# A helical minibinder against a bacterial glyoxalase-family enzyme

A tryptophan on a β-strand is the most distinctive residue of this site, which also takes in a phenylalanine, several smaller strand residues, a short helical stretch and the adjoining loops. The target was a bacterial enzyme of the catechol 2,3-dioxygenase-like lactoylglutathione lyase family, and the binder was a three-helix design of 69 residues. Every structure here was predicted, and every verdict on binding was computed from those models rather than measured.

Target sequence: MIDHTGLVVSDFERSKRFYVTALAPIGYAMLAEFPASVTGHTDVAGFGEPPKPDFWISRGTPNQPPIHIAFRVGSRALVEAFYQAAMTAGGRDNGAPGLRPHYHPHYYGAFVLDPDGHNIEAVCHEPG

Starting binder: SQNLNITQLEMLFDPIMNLMPTERTKRALFRHLENYQARQRQSGDGDEEELRRAEEMMARARRALRAMQ

This is the structural model for those sequences.
Amino acid sequence: MIDHTGLVVSDFERSKRFYVTALAPIGYAMLAEFPASVTGHTDVAGFGEPPKPDFWISRGTPNQPPIHIAFRVGSRALVEAFYQAAMTAGGRDNGAPGLRPHYHPHYYGAFVLDPDGHNIEAVCHEPG
Amino acid sequence: SQNLNITQLEMLFDPIMNLMPTERTKRALFRHLENYQARQRQSGDGDEEELRRAEEMMARARRALRAMQ
Repeated sequence: MIDHTGLVVSDFERSKRFYVTALAPIGYAMLAEFPASVTGHTDVAGFGEPPKPDFWISRGTPNQPPIHIAFRVGSRALVEAFYQAAMTAGGRDNGAPGLRPHYHPHYYGAFVLDPDGHNIEAVCHEPG
Repeated sequence: SQNLNITQLEMLFDPIMNLMPTERTKRALFRHLENYQARQRQSGDGDEEELRRAEEMMARARRALRAMQ
């Protein structure tokens, strides 16, 4: 299990709004935010299932190549809800919800690019 | 400048130490921990376990700073 990870975004306020909306359906909330004056470097925000943030964004020059992060969820309905929320939040389509049987028979995933082109996925491995 | 509580300090510790591990961020973290301990001991509101958690974080930050020398 990954304890925590992160990625770098160029427009911190825009990306905060994107992730607040996109990750809410899968039970994530913004649990922490610290400005550069506190960190000594740059603005950061932490997201996760309460009480622990495990996904961080920081303001800066975005990662190159763009980062891919997949969030495992317990149902196909949650994959759908993630996709709709991320698209509503202004994400760019990178793969509508659906089966990817070339991985395995029940792989059900959706992909949306964040404001910097980071590839954000929700995936369910459970049968239908 | 900011008066962080122990929960905020614990949340800040990992991103500084693991995602943004520069000398400047580690010194900022150490300063916040020092300020926290000073406030808690002066006010008399300090939970001994919380003060011990802060001291452990300070020791780890101090070791990391020395490793950058």

In the starting model, the binder's first helix laid P15 and L19 against that tryptophan, W56, and gathered Q8, M11 and L12 around target F34. From the second helix, R24 and H32 hydrogen-bonded to the backbone of target G40 and V38, respectively. Each step mutated the best design so far, called the reference.

## The first helix and the flanking contacts

The first step combined M11E and L19Q, and the variant was predicted to bind far worse. In the reference, binder M11 lay against target A32, F34 and P53, while L19 rested on W56. The mutant could not be placed reliably. Putting polar groups on these largely nonpolar surfaces probably cost hydrophobic packing, though the two effects could not be separated.

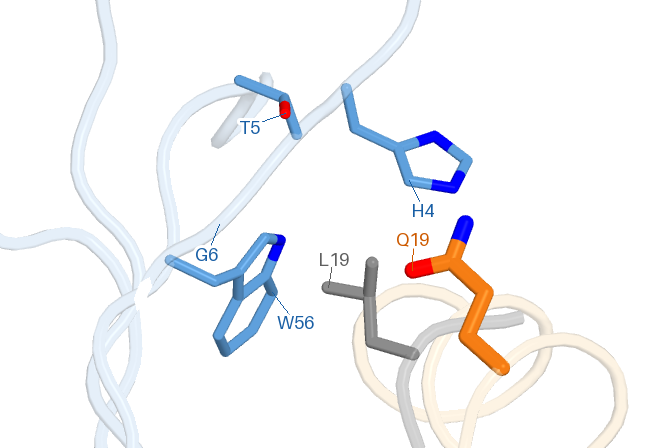
L19Q, with the variant laid onto the reference pose, showing the old side chain in gray, the new one in orange and target H4, T5, G6 and W56 in blue. Here and below, any dashes link polar atoms that lie close in one sampled model; only those that persist from model to model count as bonds in the text.

L4M with T25Q was also predicted to bind far worse. Binder L4, in the N-terminal loop, had only grazed target V38, and T25 in the second helix had leaned on target H41. A longer glutamine may not fit where the compact threonine sat, but no dependable complex emerged to show it.

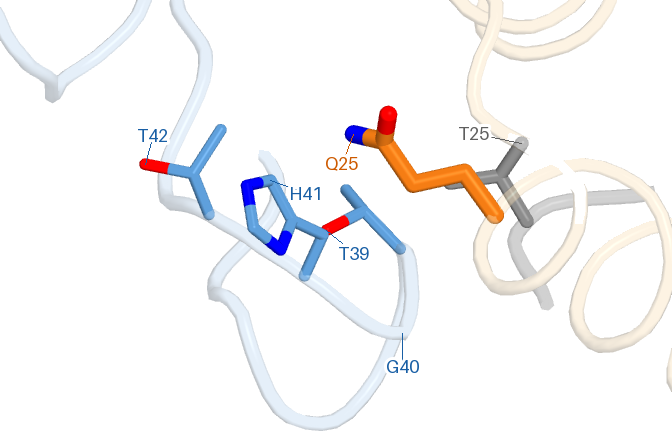
T25Q beside target T39, G40, H41 and T42.

Pairing Q2I with I16Y made predicted binding much worse. Binder Q2 had rested against target V38, and I16 in the first helix had just reached T39. The variant's position was uncertain, so crowding by the larger tyrosine remained only a plausible explanation.

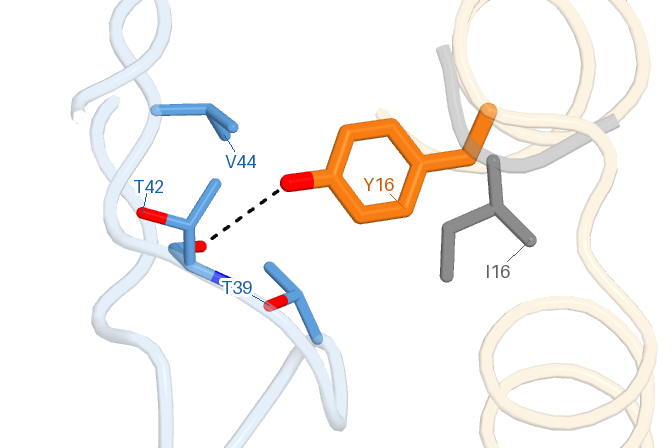
I16Y with target T39, T42 and V44.

Next came L4R and P15E, which were predicted to bind far worse as a pair. Binder L4 had brushed target V38 and P15 had lain on W56, and without them the model found no convincing arrangement. A carboxylate beside the indole would be costly to desolvate, although the arginine may have contributed too.

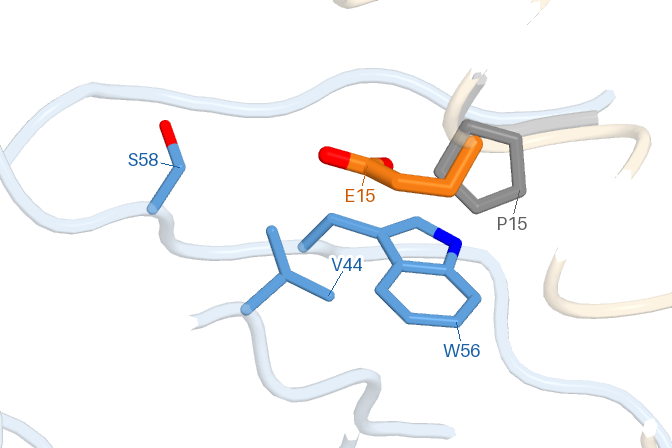
P15E near target V44, W56 and S58.

## The second helix and the F34–V38 surface

With H32N and E48P, the design was predicted to bind better, and it became the reference. Binder N32 kept the hydrogen bond to the backbone of target V38, a job well suited to an amide, while giving up the histidine's packing there. Position 48, in the third helix, had no consistent target contact in either form. Elsewhere, binder L4 gained target F34, and I16 replaced M20 against target T39. This suggested a small resettling of the interface, attributable to either mutation or both.

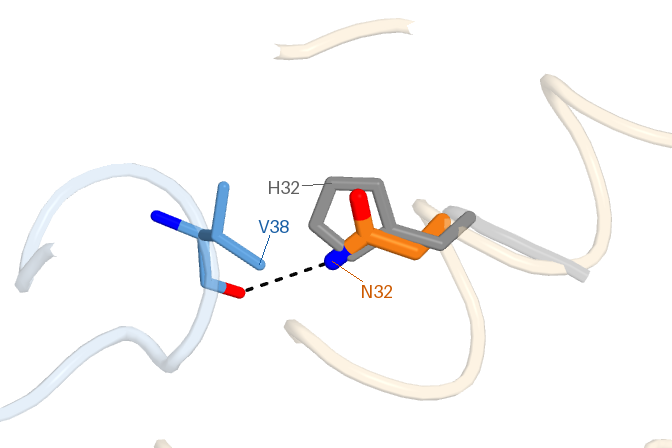
H32N next to target V38.

L12V, together with the reversion N32H, gave worse predicted binding. Binder V12 still touched target F34, and H32 regained its packing on V38 with the hydrogen bond intact. However, binder L4 lost F34 and M11 lost target A32. Either the shorter valine or the restored histidine could have shifted the first helix.

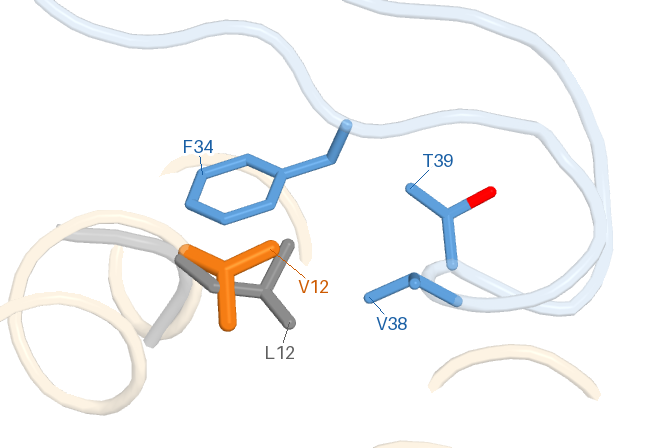
L12V among target F34, V38 and T39.

R41L alone left predicted binding about the same. Neither arginine nor leucine at this second-helix position engaged the target consistently, which probably explains the indifference. The mutation was not kept.

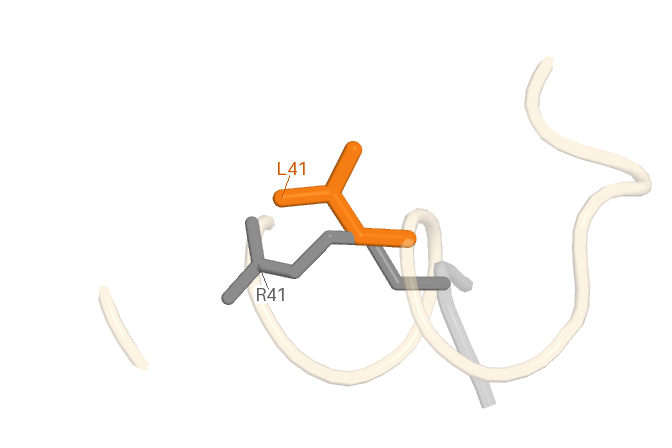
R41L, with no target residue close enough to be drawn.

The variant carrying Q8F and D14N was predicted to bind far worse. In the first helix, Q8 had contacted target F34, and D14 had touched target H4 while sitting near the like charge of D3. Adding an aromatic partner and removing a repulsion both sound favorable, yet no reliable binding mode remained. The old contacts did not explain the loss.

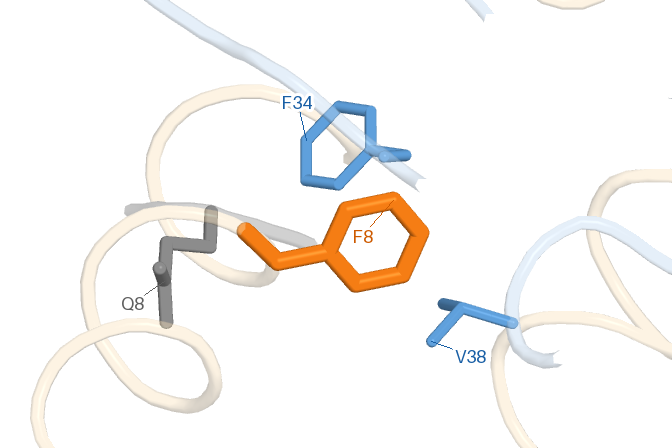
Q8F alongside target F34 and V38.

## Around W56 and the G40 loop

The single mutation L19A made the modelled binding far worse. In the current reference, binder L19 packed against target H4, T5 and W56, whereas the alanine variant had no trustworthy placement. This step isolated position 19, and the likely reading is that a methyl group cannot cover the surface that leucine reached.

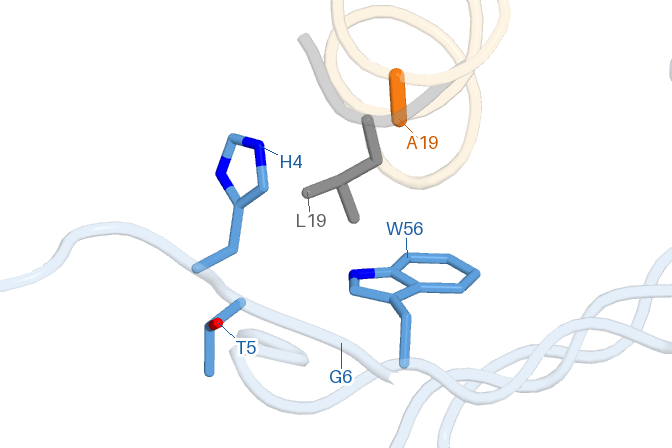
L19A facing target H4, T5, G6 and W56.

L19P with A28S was likewise predicted to bind much worse, and the complex was poorly defined. Proline lacks leucine's reach toward target W56 and could also distort the end of the first helix. Binder A28, in the second helix, had only skimmed target V38, T39 and G40, and the serine's share of the loss was unknown.

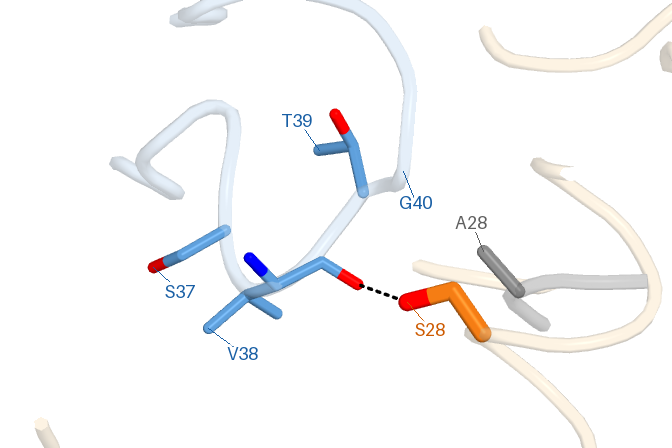
A28S by target S37, V38, T39 and G40.

Changing only L19I produced a design predicted to bind worse. Binder I19 retained target H4 and W56 but lost T5, while L12 picked up target V38 and M20 picked up H41. Isoleucine matches leucine in size and is similarly hydrophobic, so shape apparently mattered: branching nearer the backbone may fill this spot less well.

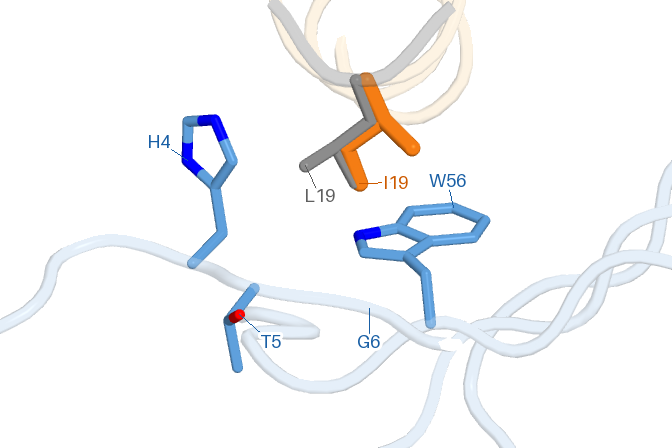
L19I with target H4, T5, G6 and W56.

When L12V was combined with R24Q, predicted binding was far worse. Binder L12 had lain on target F34, and R24 had both packed against G40 and hydrogen-bonded to its backbone. No credible pose survived. The earlier V12 variant had stayed in place, which cast suspicion on the shorter, neutral glutamine, although the two variants also differed at position 32.

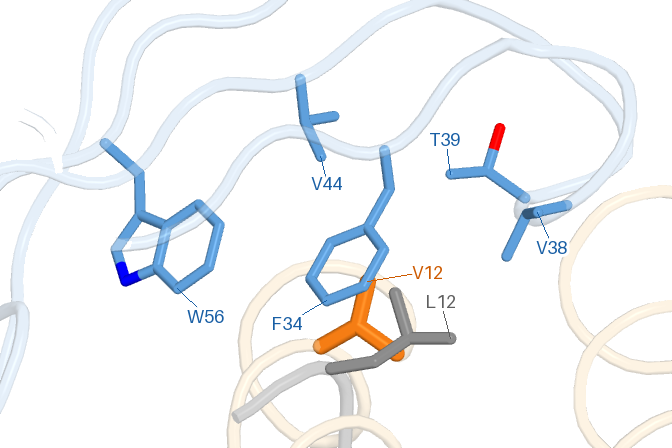
L12V amid target F34, V38, T39, V44 and W56.

The adjacent mutations L19G and M20R gave a design predicted to bind far worse. Glycine removed the side chain that had covered target H4, T5 and W56, and arginine put a charge where M20, in the loop after the first helix, had met target V44. The binder could not be positioned with confidence. Given the alanine result, losing L19 may have been enough.

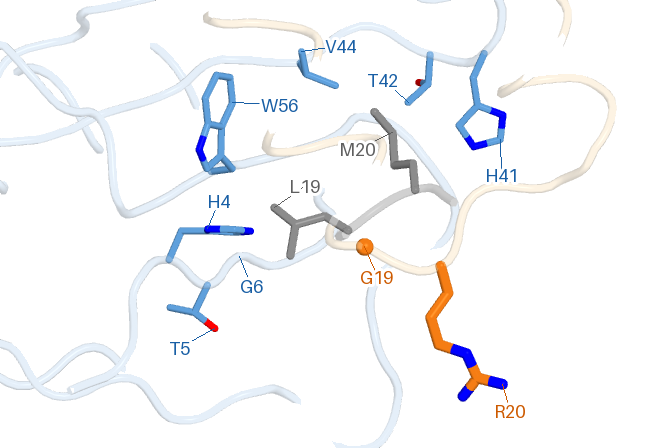
L19G and M20R with target H4, T5, H41, V44 and W56.

For L12F plus L19R, the prediction was again much worse binding. The binder leucines had occupied the target's F34 and W56 patches, respectively, and their replacements yielded no well-defined complex. Arginine probably suited the leucine's niche poorly, so little could be learned about phenylalanine at position 12.

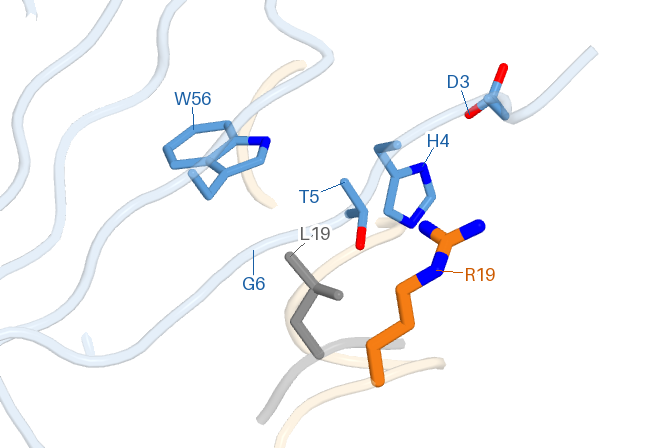
L19R, with the variant laid onto the reference pose, near target D3, H4, T5, G6 and W56.

## The N-terminal loop and the aromatic patches

S1W and A28S together were predicted to bind worse. Binder S1 had made no lasting contact, and W1 only brushed target S37 and V38. S28 skimmed target V38, T39 and G40 as alanine had. Binder L12 gained V38, and M20 replaced I16 against T39. These modest changes offered no clear cause, though both variants containing S28 had now fared poorly.

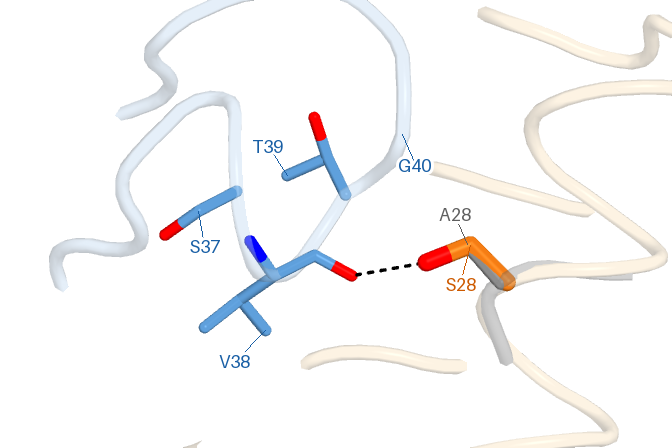
A28S opposite target S37, V38, T39 and G40.

The step introducing Q2M and A61T gave better predicted binding, and both mutations were carried forward. Binder Q2 had no persistent contact in the outgoing reference, but M2 lay across target P35 and V38, a nonpolar surface suited to its flexible side chain. Binder L12 also gained V38, and M20 gained target T39. Position 61, in the third helix, made no steady contact before or after, so methionine was the likelier contributor, though it was not tested alone.

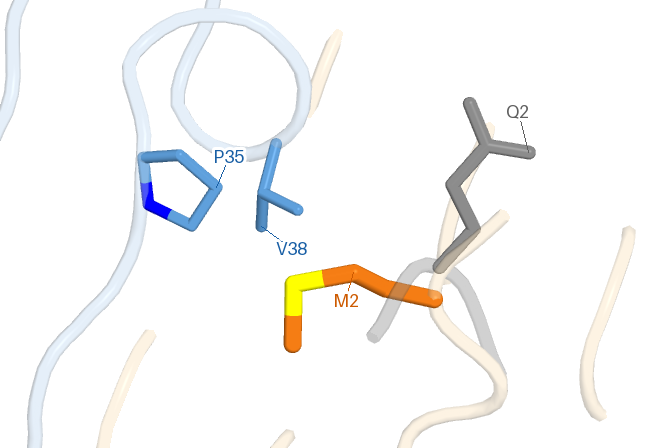
Q2M beside target P35 and V38.

P15F, on its own, was predicted to bind far better and became the reference. Proline had touched target W56, whereas phenylalanine spanned both W56 and V44. The larger ring probably filled this hydrophobic patch more completely, and removing a proline may also have regularized the first helix. Binder M20 gained target H41, Q8 left F34, and D14 lost both its contact with target H4 and its unfavorable proximity to D3.

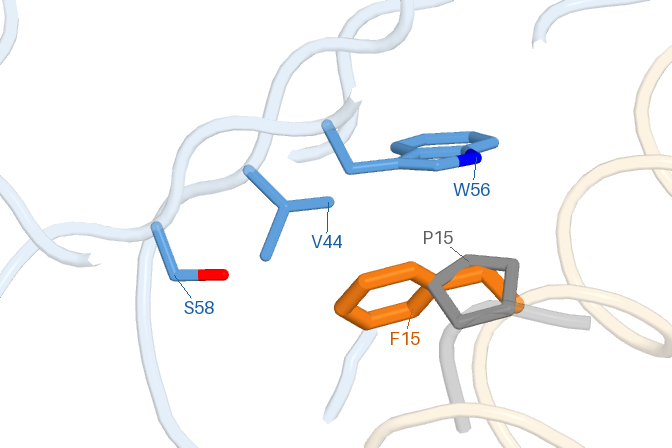
P15F with target V44, W56 and S58.

Predicted binding was worse after M2Y and L12I. Binder Y2 retained target P35 and V38, I12 added T39 to the leucine's F34 and V38, and Q8 returned to F34. The contacts therefore did not account for the decline. One possibility is that a β-branched residue sits less comfortably at helical position 12, as the valine variants also hinted, but neither substitution was isolated.

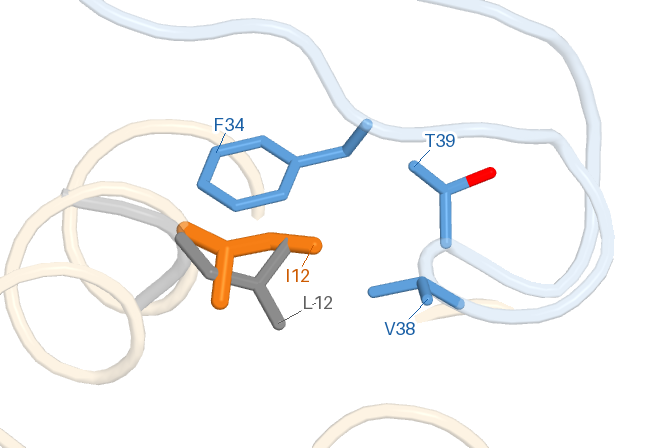
L12I against target F34, V38 and T39.

M2V made no appreciable difference to predicted binding. Binder V2 kept target V38 but no longer reached P35, suggesting that the P35 contact was dispensable in this background. The reference retained methionine.

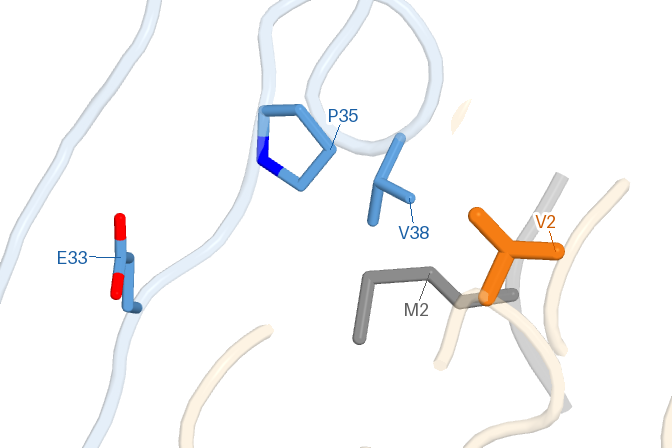
M2V near target E33, P35 and V38.

## The interface as a whole

The best design was the one produced by the P15F step. It carried Q2M, P15F, H32N, E48P and A61T, had a confidently modelled interface, and was predicted to bind far better than the start.

Final binder: SMNLNITQLEMLFDFIMNLMPTERTKRALFRNLENYQARQRQSGDGDPEELRRAEEMMARTRRALRAMQ

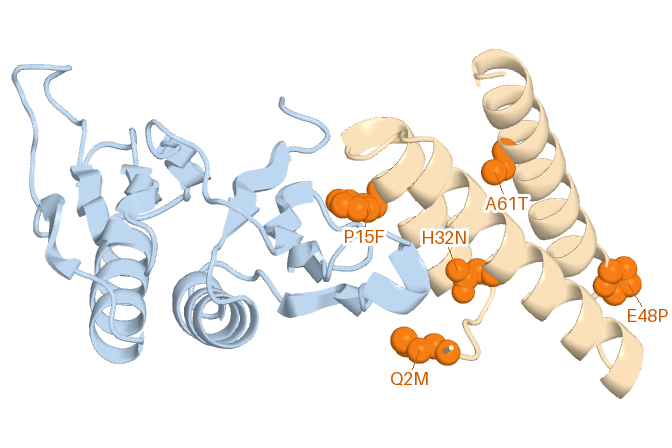
The final complex, with the target in pale blue, the binder in pale orange and side chains that differ from the start as orange spheres.

Above all, the predictions favored a hydrophobic helix face over target W56. The clearest evidence supported phenylalanine at binder position 15, bridging to target V44, and leucine at 19, reaching target H4 alongside binder N18. Around target F34, the favored design used binder L4, M11 and L12, with M11 extending to target L31, A32 and P53. Those binder positions were only ever mutated in pairs with others, so their individual requirements were less certain. At position 2, either methionine or valine served against target V38.

The polar part of the favored interface addressed the target's backbone, with binder R24 hydrogen-bonding to G40 and N32 to V38. The predictions argued against shortening or reshaping L19, even to isoleucine. More tentatively, because the mutations came in pairs, they disfavored charges on the hydrophobic face, β-branching at 12, tyrosine at 16, glutamine at 24 and serine at 28. Extra contacts alone did not ensure better predicted binding, and the fit of each side chain appeared to matter more.